Substitutions in a minibinder against a Cohnella cholangitidis phosphotransferase

The target is a phosphotransferase from Cohnella cholangitidis, possibly a single domain of the full protein. The site is a largely helical surface bordered by loops, which a 64-residue minibinder meets mainly with its β-strands. All structures and binding effects here are computed rather than measured, and they may be mistaken.

Target sequence: MDSAHPLCTADRVKSFCTAPPAEFIEVAEELRSIGGAIQGFRALLDTFRTLPHQLIHGDINHSNSLVSGADSNRLAAILDFEFCTWDLRVMEIAVMISGFLNGNDVMAKIELFLRGAGEQLSLDRAEIEAIPSLVRLRNLDVFLHFLGRYWDGVDDLSVLLEQTRSVHEGLSELKRVEERLSELSFRYLMP

Starting binder sequence: EIDILFLKAKDDEELEIIKEQIESNPNVLSVKVKRLSDNIVDIYVKYIHEGVEYEAIFKVFIFR

Predicted complex (target, then binder):
Amino acid sequence: MDSAHPLCTADRVKSFCTAPPAEFIEVAEELRSIGGAIQGFRALLDTFRTLPHQLIHGDINHSNSLVSGADSNRLAAILDFEFCTWDLRVMEIAVMISGFLNGNDVMAKIELFLRGAGEQLSLDRAEIEAIPSLVRLRNLDVFLHFLGRYWDGVDDLSVLLEQTRSVHEGLSELKRVEERLSELSFRYLMP
Amino acid sequence: EIDILFLKAKDDEELEIIKEQIESNPNVLSVKVKRLSDNIVDIYVKYIHEGVEYEAIFKVFIFR
Repeated sequence: MDSAHPLCTADRVKSFCTAPPAEFIEVAEELRSIGGAIQGFRALLDTFRTLPHQLIHGDINHSNSLVSGADSNRLAAILDFEFCTWDLRVMEIAVMISGFLNGNDVMAKIELFLRGAGEQLSLDRAEIEAIPSLVRLRNLDVFLHFLGRYWDGVDDLSVLLEQTRSVHEGLSELKRVEERLSELSFRYLMP
Repeated sequence: EIDILFLKAKDDEELEIIKEQIESNPNVLSVKVKRLSDNIVDIYVKYIHEGVEYEAIFKVFIFR
């Protein structure tokens, strides 16, 4: 993740999160928490080498956006995505779950999704065990994405402030639900 | 071999947009929609890629 965006070097990200500019004072605690999660996540990188190789590369950044327009290649993009995703099944699950964390009825949505997904696929134990960590990774990647956009001058301050709060909220919710998430993942995704 | 893709939609209007986008692709041979519940719809797609026929299920979760 950090190596995929040249402006988000580990040292620069760490410095920003631990000693943010004054205009970020209202999210200083959130930034410290996110920075700690990033540092903690680095200890897990070798564990993720037992998962499909695509977890480390760009497919983590997939978008679920709808495409409008007659000449759109949306289906071909979805089909091309599907050809790539057979190696990314667990990351697709993590991306979907990460999207529930900032809303209502989080555990109900997680169970509904896992039950539906389990109708079509099963995962091995290592993949299932990784799901909570991959949801965490997805949240951190969203933060790093918006941090990079802010540094590039693409987004203004208010966008990064909002995303910082949203990512921190999602990480906090994940901590509250991750034992239950793991239980349901084994229940519905194990062969 | 059947490939699986998970999609989300906020309502049936987004579901219809997804379905129409799939149906409009020239490589798609057929689309069959099967509603499993108020919240889950499976879209069965046969398509051609590089002269080979494939099948996929687009499982759409509707979270209102």

At the start, binder Phe6 in strand 1 and Phe61 and Phe63 in strand 4 lie against a mostly nonpolar patch that includes target Phe100, Leu112, Phe113, Gly116 and Ala117. Other binder residues reach target Leu75, Ile78 and Leu79. Each mutant is made from the running best, initially the starting design, and compared with it. Substitutions always refer to the binder.

With p.Asp3Ala, computed binding goes up. In strand 1, binder Asp3 rests against target Glu82, bringing negative charges together, whereas alanine makes no lasting contact. Relief of that repulsion is a likely explanation, although the binder also shifts and its Phe58 leaves target Leu75. This mutant becomes the running best.

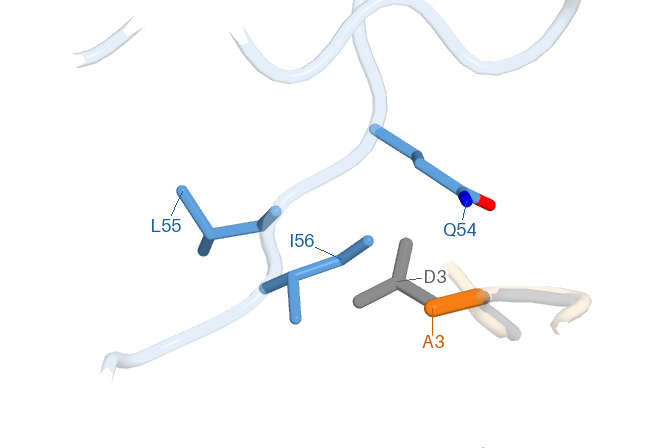
p.Asp3Ala near target Gln54, Leu55 and Ile56, with the old binder laid onto the new pose; in the close-ups, old side chains are gray, new ones orange and target residues blue. Dashes in these pictures mark polar contacts in a single prediction; a bond that most other predictions lack is treated as absent in the text.

Computed binding goes up with p.Lys59Met, in strand 4. The lysine lies against target Gly116 and Gln120, and the methionine against Ala117 and Gln120. Methionine offers similar reach without a charge, which probably suits this nonpolar stretch of helix. The binder also moves, forming backbone hydrogen bonds from its Phe6 and Lys8 to target Arg74 and Asp71, respectively, and bringing its Ile18 onto target Leu75. The substitution is carried forward.

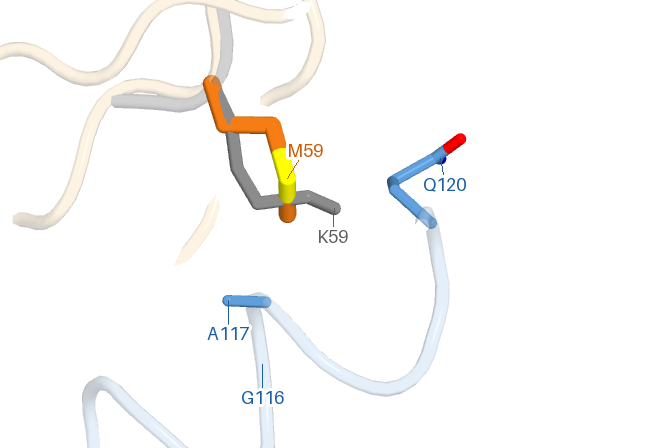
p.Lys59Met with target Gly116, Ala117 and Gln120, the old binder laid onto the new pose.

For p.Asp42Asn + p.Phe58Tyr, computed binding goes up. In strand 3, binder Asp42 hydrogen-bonds to target Gln120, which the asparagine only grazes. In strand 4, Phe58 lies on target Leu75 and Ile78, whereas tyrosine, with its added hydroxyl, hydrogen-bonds to the backbone of target Ile60. The binder resettles, giving up its recently gained contacts with target Asp71, Arg74 and Leu75. Instead, binder Leu5 meets target Ile56, binder Tyr47 meets target Ile60, and binder Asn25 hydrogen-bonds to the backbone of target Asp59. Neither substitution can be credited separately, and both enter the running best.

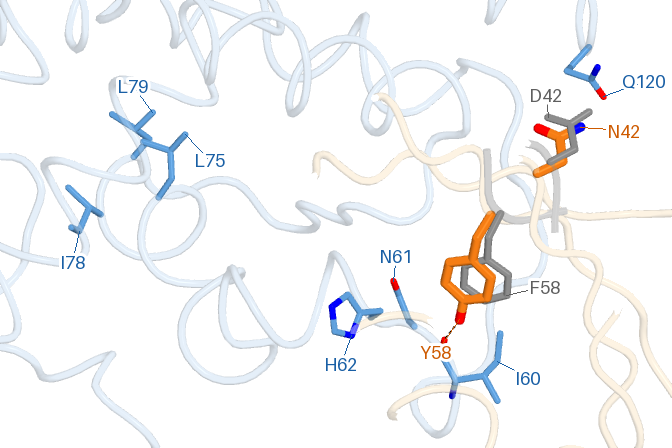
p.Asp42Asn + p.Phe58Tyr with target Ile60, Asn61, His62, Leu75, Ile78, Leu79 and Gln120.

The p.Tyr54Leu mutant leaves computed binding about the same. Both side chains, in strand 4, rest on target His57, so this contact appears to need neither the ring nor its hydroxyl. The running best keeps Tyr54.

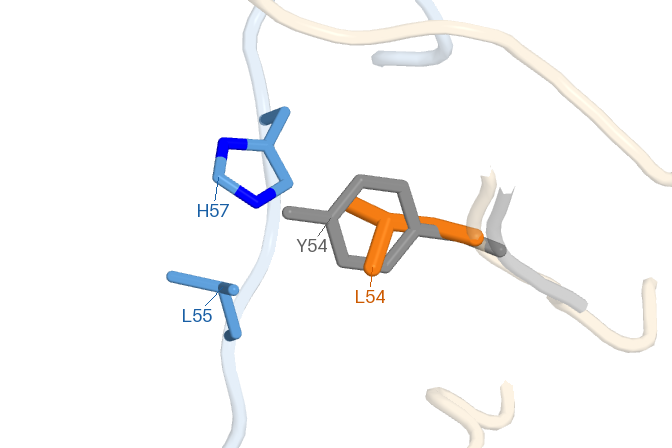
p.Tyr54Leu beside target Leu55 and His57.

Computed binding holds about steady with p.Asn42Glu. The longer glutamate lies against target Gln120 and hydrogen-bonds to it, where asparagine hardly reaches. Binder Tyr47 gains a hydrogen bond to the backbone of target His57, while binder His49 loses one to target Asp59. These changes may offset each other, or an exposed hydrogen bond may be worth little in competition with water. Asn42 stays.

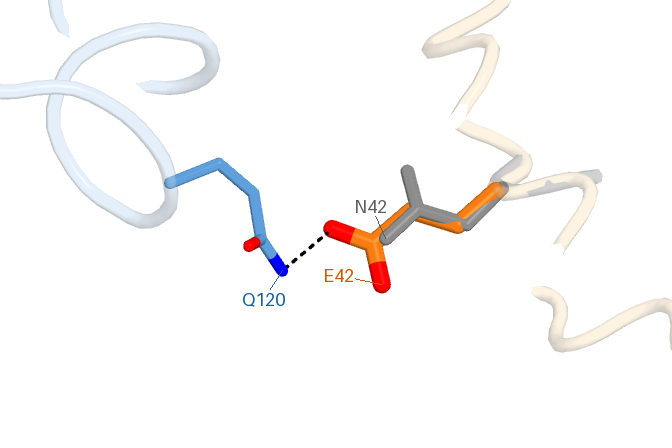
p.Asn42Glu beside target Gln120.

With p.Leu36Tyr + p.Tyr47Arg, computed binding goes down. Binder Leu36, in strand 2, skims target Gln120, and its replacement finds no consistent partner. Tyr47, in strand 3, hydrogen-bonds to target His57 and lies against both it and Ile60. Arginine keeps the Ile60 contact and forms a salt bridge and a backbone hydrogen bond with target Asp59, but leaves His57. Although binder Leu5 gains contact with target Ile60, binder Asn25, His49 and Tyr58 all lose hydrogen bonds to this loop. The salt bridge may not repay that disruption, though a cost from Tyr36 cannot be excluded. The pair is set aside.

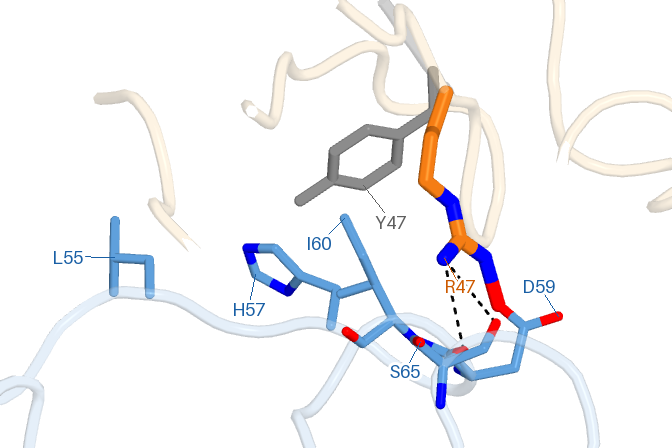
p.Tyr47Arg with target Leu55, His57, Asp59, Ile60 and Ser65.

On introducing p.Phe63Lys, computed binding goes down sharply. Binder Phe63, at the end of strand 4, sits against target Phe100, Lys109 and Leu112, and the lysine mutant cannot be placed on the target reliably. A positive charge is probably unwelcome among nonpolar side chains and beside another lysine. Phe63 is retained.

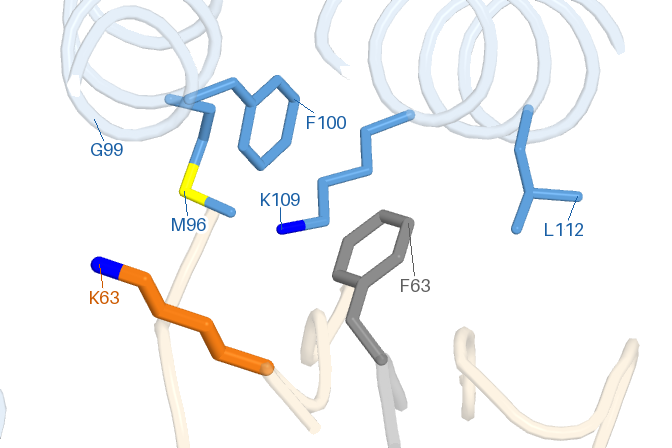
p.Phe63Lys with target Met96, Gly99, Phe100, Lys109 and Leu112.

The p.Ile57Leu substitution makes computed binding go up. In strand 4, the isoleucine only brushes target Gln120, whereas leucine settles against it. The two are the same size, but leucine branches farther from the backbone, which plausibly gives a closer fit to the glutamine side chain. This mutant becomes the running best.

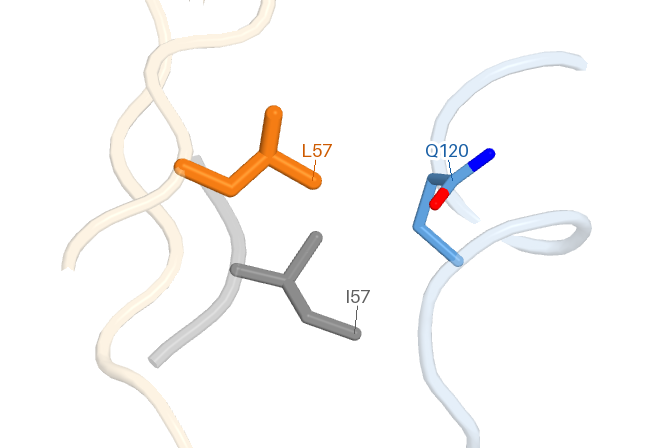
p.Ile57Leu beside target Gln120.

Computed binding goes down steeply for p.Leu5Ile + p.Phe6Ile, both in strand 1. Binder Leu5 rests on target Glu92, and Phe6 spans target Glu92, Ile93, Met96, Phe113 and Ala117. In the mutant the binder shifts, leaving Ile5 in faint contact with target Leu75 and Ile6 touching only Phe113, while binder Phe61 gains target Ala117. Isoleucine may be too short to fill the space the ring occupies, but the two effects are not separated. Neither substitution is kept.

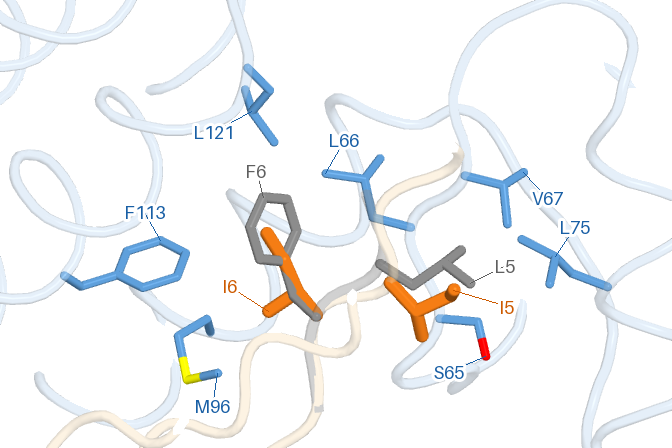
p.Leu5Ile + p.Phe6Ile with target Ser65, Leu66, Val67, Leu75, Met96, Phe113 and Leu121, the old binder laid onto the new pose.

With p.Phe63Leu, computed binding is essentially unchanged. Leucine keeps the contacts with target Phe100, Lys109 and Leu112. As the pose adjusts, binder Phe61 reaches target Leu112, and the backbone of binder Arg64 hydrogen-bonds to target Lys109. Taken with the lysine mutant, this suggests that position 63 needs nonpolar bulk but not necessarily a ring. The running best stands.

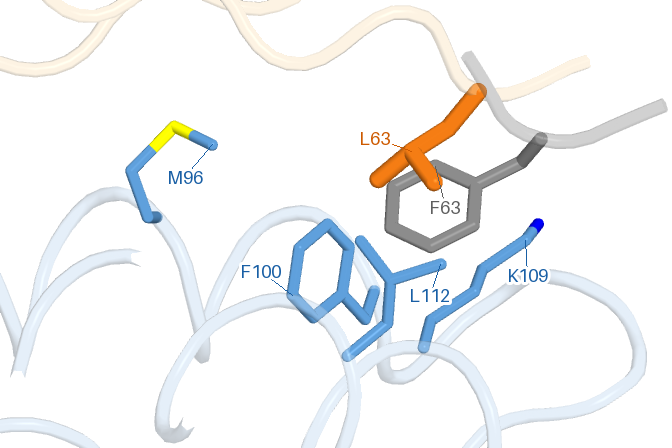
p.Phe63Leu with target Met96, Phe100, Lys109 and Leu112.

For p.Ile4Ser + p.Tyr58Gly, computed binding goes down by a wide margin, and no dependable pose emerges. Binder Ile4, in strand 1, lies on target Gln120 and Leu121, a contact that small, polar serine would reproduce poorly. Tyr58 has no persistent target contact in the current running best, but glycine could destabilize strand 4. Either or both may be responsible, and the pair is dropped.

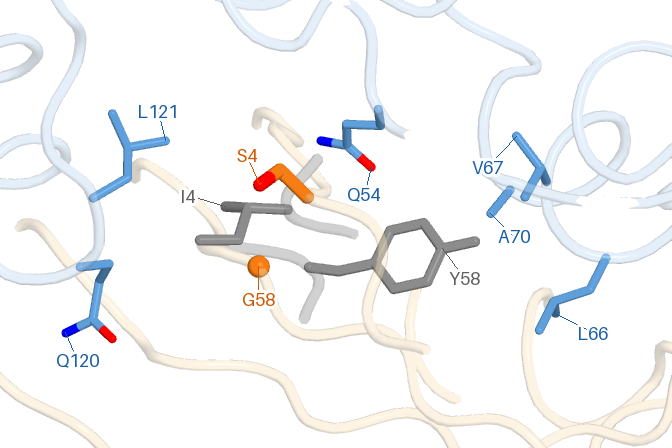
p.Ile4Ser + p.Tyr58Gly with target Gln54, Leu66, Val67, Ala70, Gln120 and Leu121, the mutant laid onto the earlier pose.

The p.Ile4Asp + p.Phe61Leu mutant sends computed binding far down, and its position on the target is uncertain. Aspartate puts a charge where binder Ile4 meets target Gln120 and Leu121, while leucine removes the ring that covers target Met96, Phe113 and Gly116. Both mutants with a polar residue at position 4 fare badly, but each carries another substitution, so the case for a nonpolar residue there is only suggestive. The running best is unchanged.

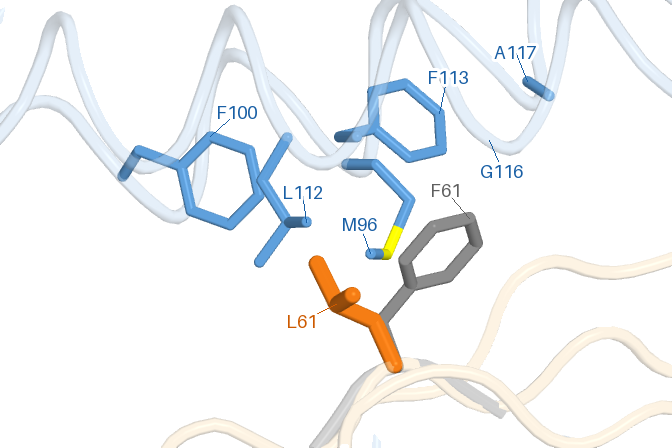
p.Phe61Leu with target Met96, Phe100, Leu112, Phe113, Gly116 and Ala117, the mutant laid onto the earlier pose.

Computed binding stays roughly level with p.His49Phe, in strand 3. The histidine is in marginal contact with target Asp59, whereas phenylalanine rests on target His57, and binder Ala3 picks up target Gln54. Extra contact along this loop seems to add little, and His49 remains.

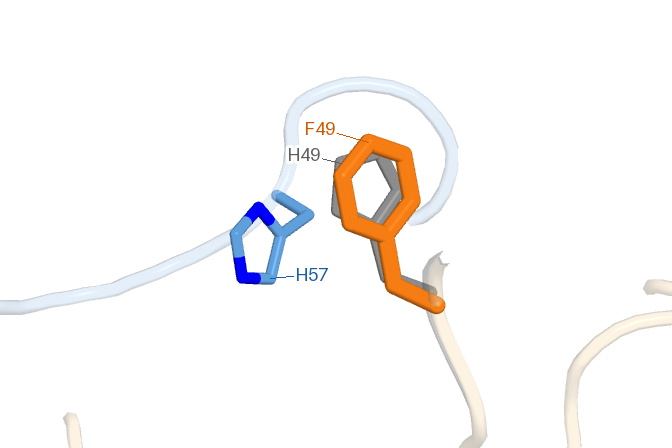
p.His49Phe beside target His57, the old binder laid onto the new pose.

With p.Phe61Met, computed binding goes down. Methionine keeps target Met96 and Phe113 and adds Leu112, but loses Gly116. Binder Met59 gains contact with target Phe113 and Gly116, and binder Asn42 hydrogen-bonds to target Gln120, yet these do not compensate. Glycine leaves a helix surface open, and a flat, rigid ring probably covers it better than a flexible chain. Phe61 is retained.

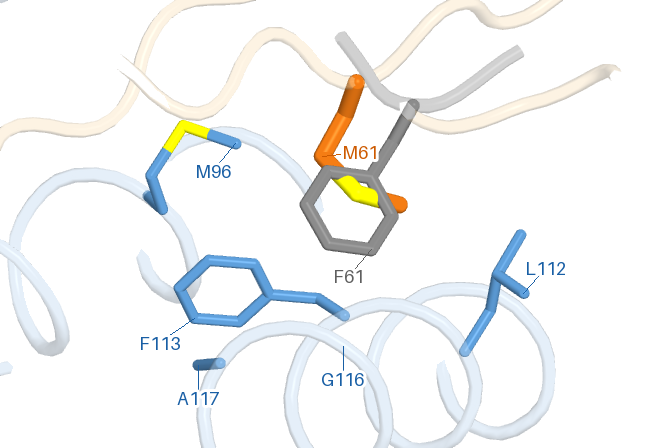
p.Phe61Met with target Met96, Leu112, Phe113, Gly116 and Ala117.

Under p.Asn25Ser, computed binding scarcely moves. In the current running best this loop asparagine has no regular partner on the target, and serine finds none either. New contacts of binder Ala3 with target Gln54 and binder Tyr54 with target Leu55 bring no evident benefit. Asn25 stays.

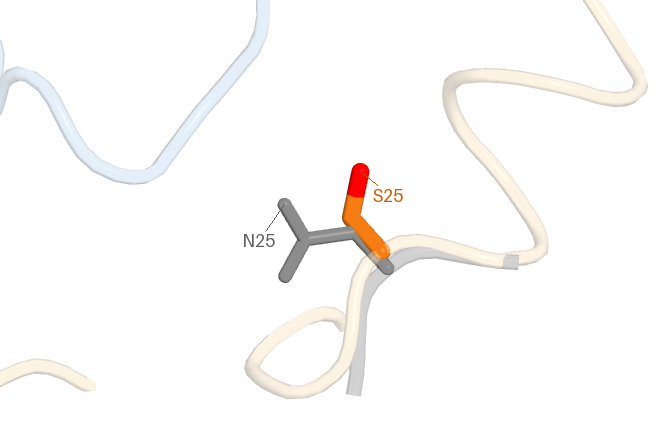
p.Asn25Ser, with the old binder laid onto the new pose and no target residue near enough to be drawn.

Computed binding goes down markedly with p.Phe6Gln, and no trustworthy pose is found. Glutamine puts a polar amide in place of the ring that lies among target Glu92, Ile93, Met96, Phe113 and Ala117, where it would probably be costly to bury. This single substitution points to Phe6 as an anchor, consistent with the earlier mutant containing Ile6. It is not adopted.

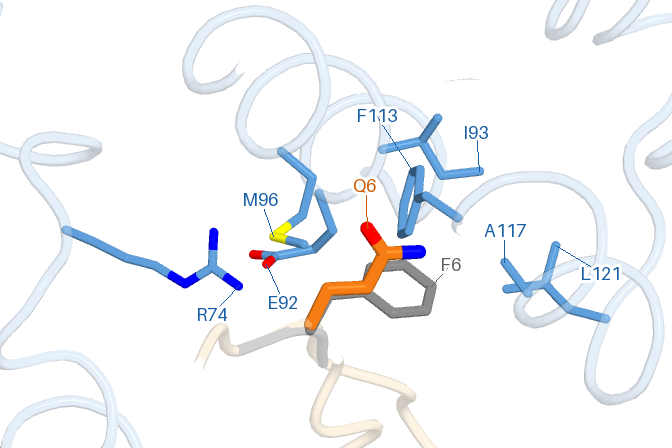
p.Phe6Gln with target Arg74, Glu92, Ile93, Met96, Phe113, Ala117 and Leu121, the mutant laid onto the earlier pose.

For p.Val45Trp, computed binding goes down. Binder Val45, in strand 3, makes no sustained target contact, whereas tryptophan reaches target Ile60 and the pose shifts. The bulky ring may push the binder out of a better fit, but the contacts alone do not explain the loss. Val45 is retained.

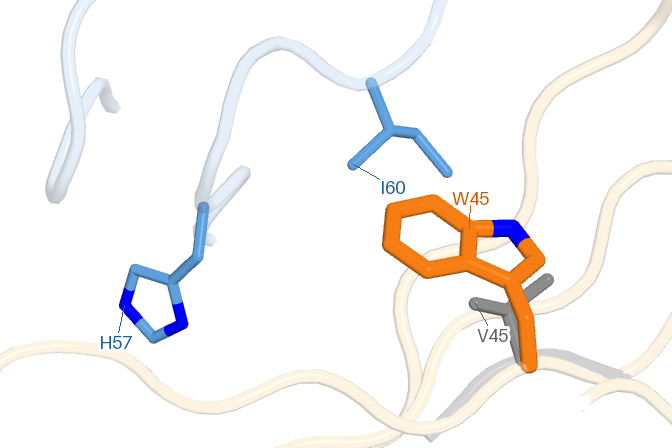
p.Val45Trp with target His57 and Ile60, the old binder laid onto the new pose.

The best design overall carries p.Asp3Ala + p.Asp42Asn + p.Ile57Leu + p.Phe58Tyr + p.Lys59Met. Its computed binding is far above that of the starting design, and its interface is predicted with confidence.

Final binder sequence: EIAILFLKAKDDEELEIIKEQIESNPNVLSVKVKRLSDNIVNIYVKYIHEGVEYEALYMVFIFR

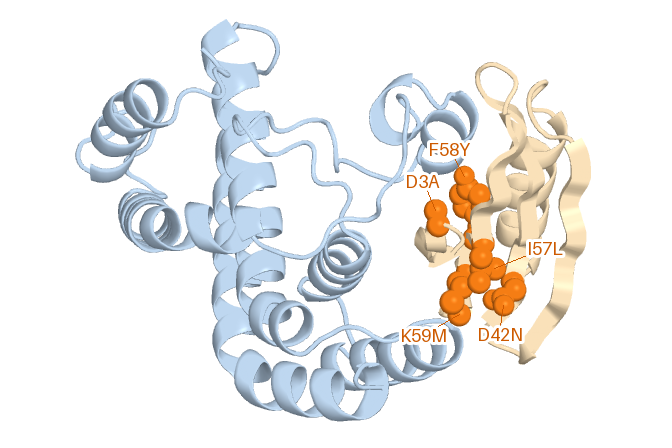
The final complex, with the target in pale blue, the binder in pale orange and the side chains that differ from the start as orange spheres.

The predictions favor a binder that presents nonpolar side chains from strands 1 and 4 to the target's helices. Phenylalanine is preferred at binder position 6, against target Ile93, Met96, Phe113 and Ala117, and at position 61, over target Met96, Phe113 and Gly116. Position 63 accepts phenylalanine or leucine against target Phe100, Lys109 and Leu112. Around target Gln120, the predictions favor methionine at binder position 59, leucine at 57 and, less certainly, isoleucine at 4. Tyr47, on target Ile60, and Tyr58 are reasonable to keep, though neither is tested alone. Positions 25, 42, 49 and 54 tolerate the single substitutions tried.

The predictions argue against aspartate at binder position 3, lysine at 59 or 63, glutamine at 6, methionine at 61 and tryptophan at 45. Added hydrogen bonds or salt bridges at the rim do not reliably raise computed binding, and are best sought only where they leave the nonpolar fit intact.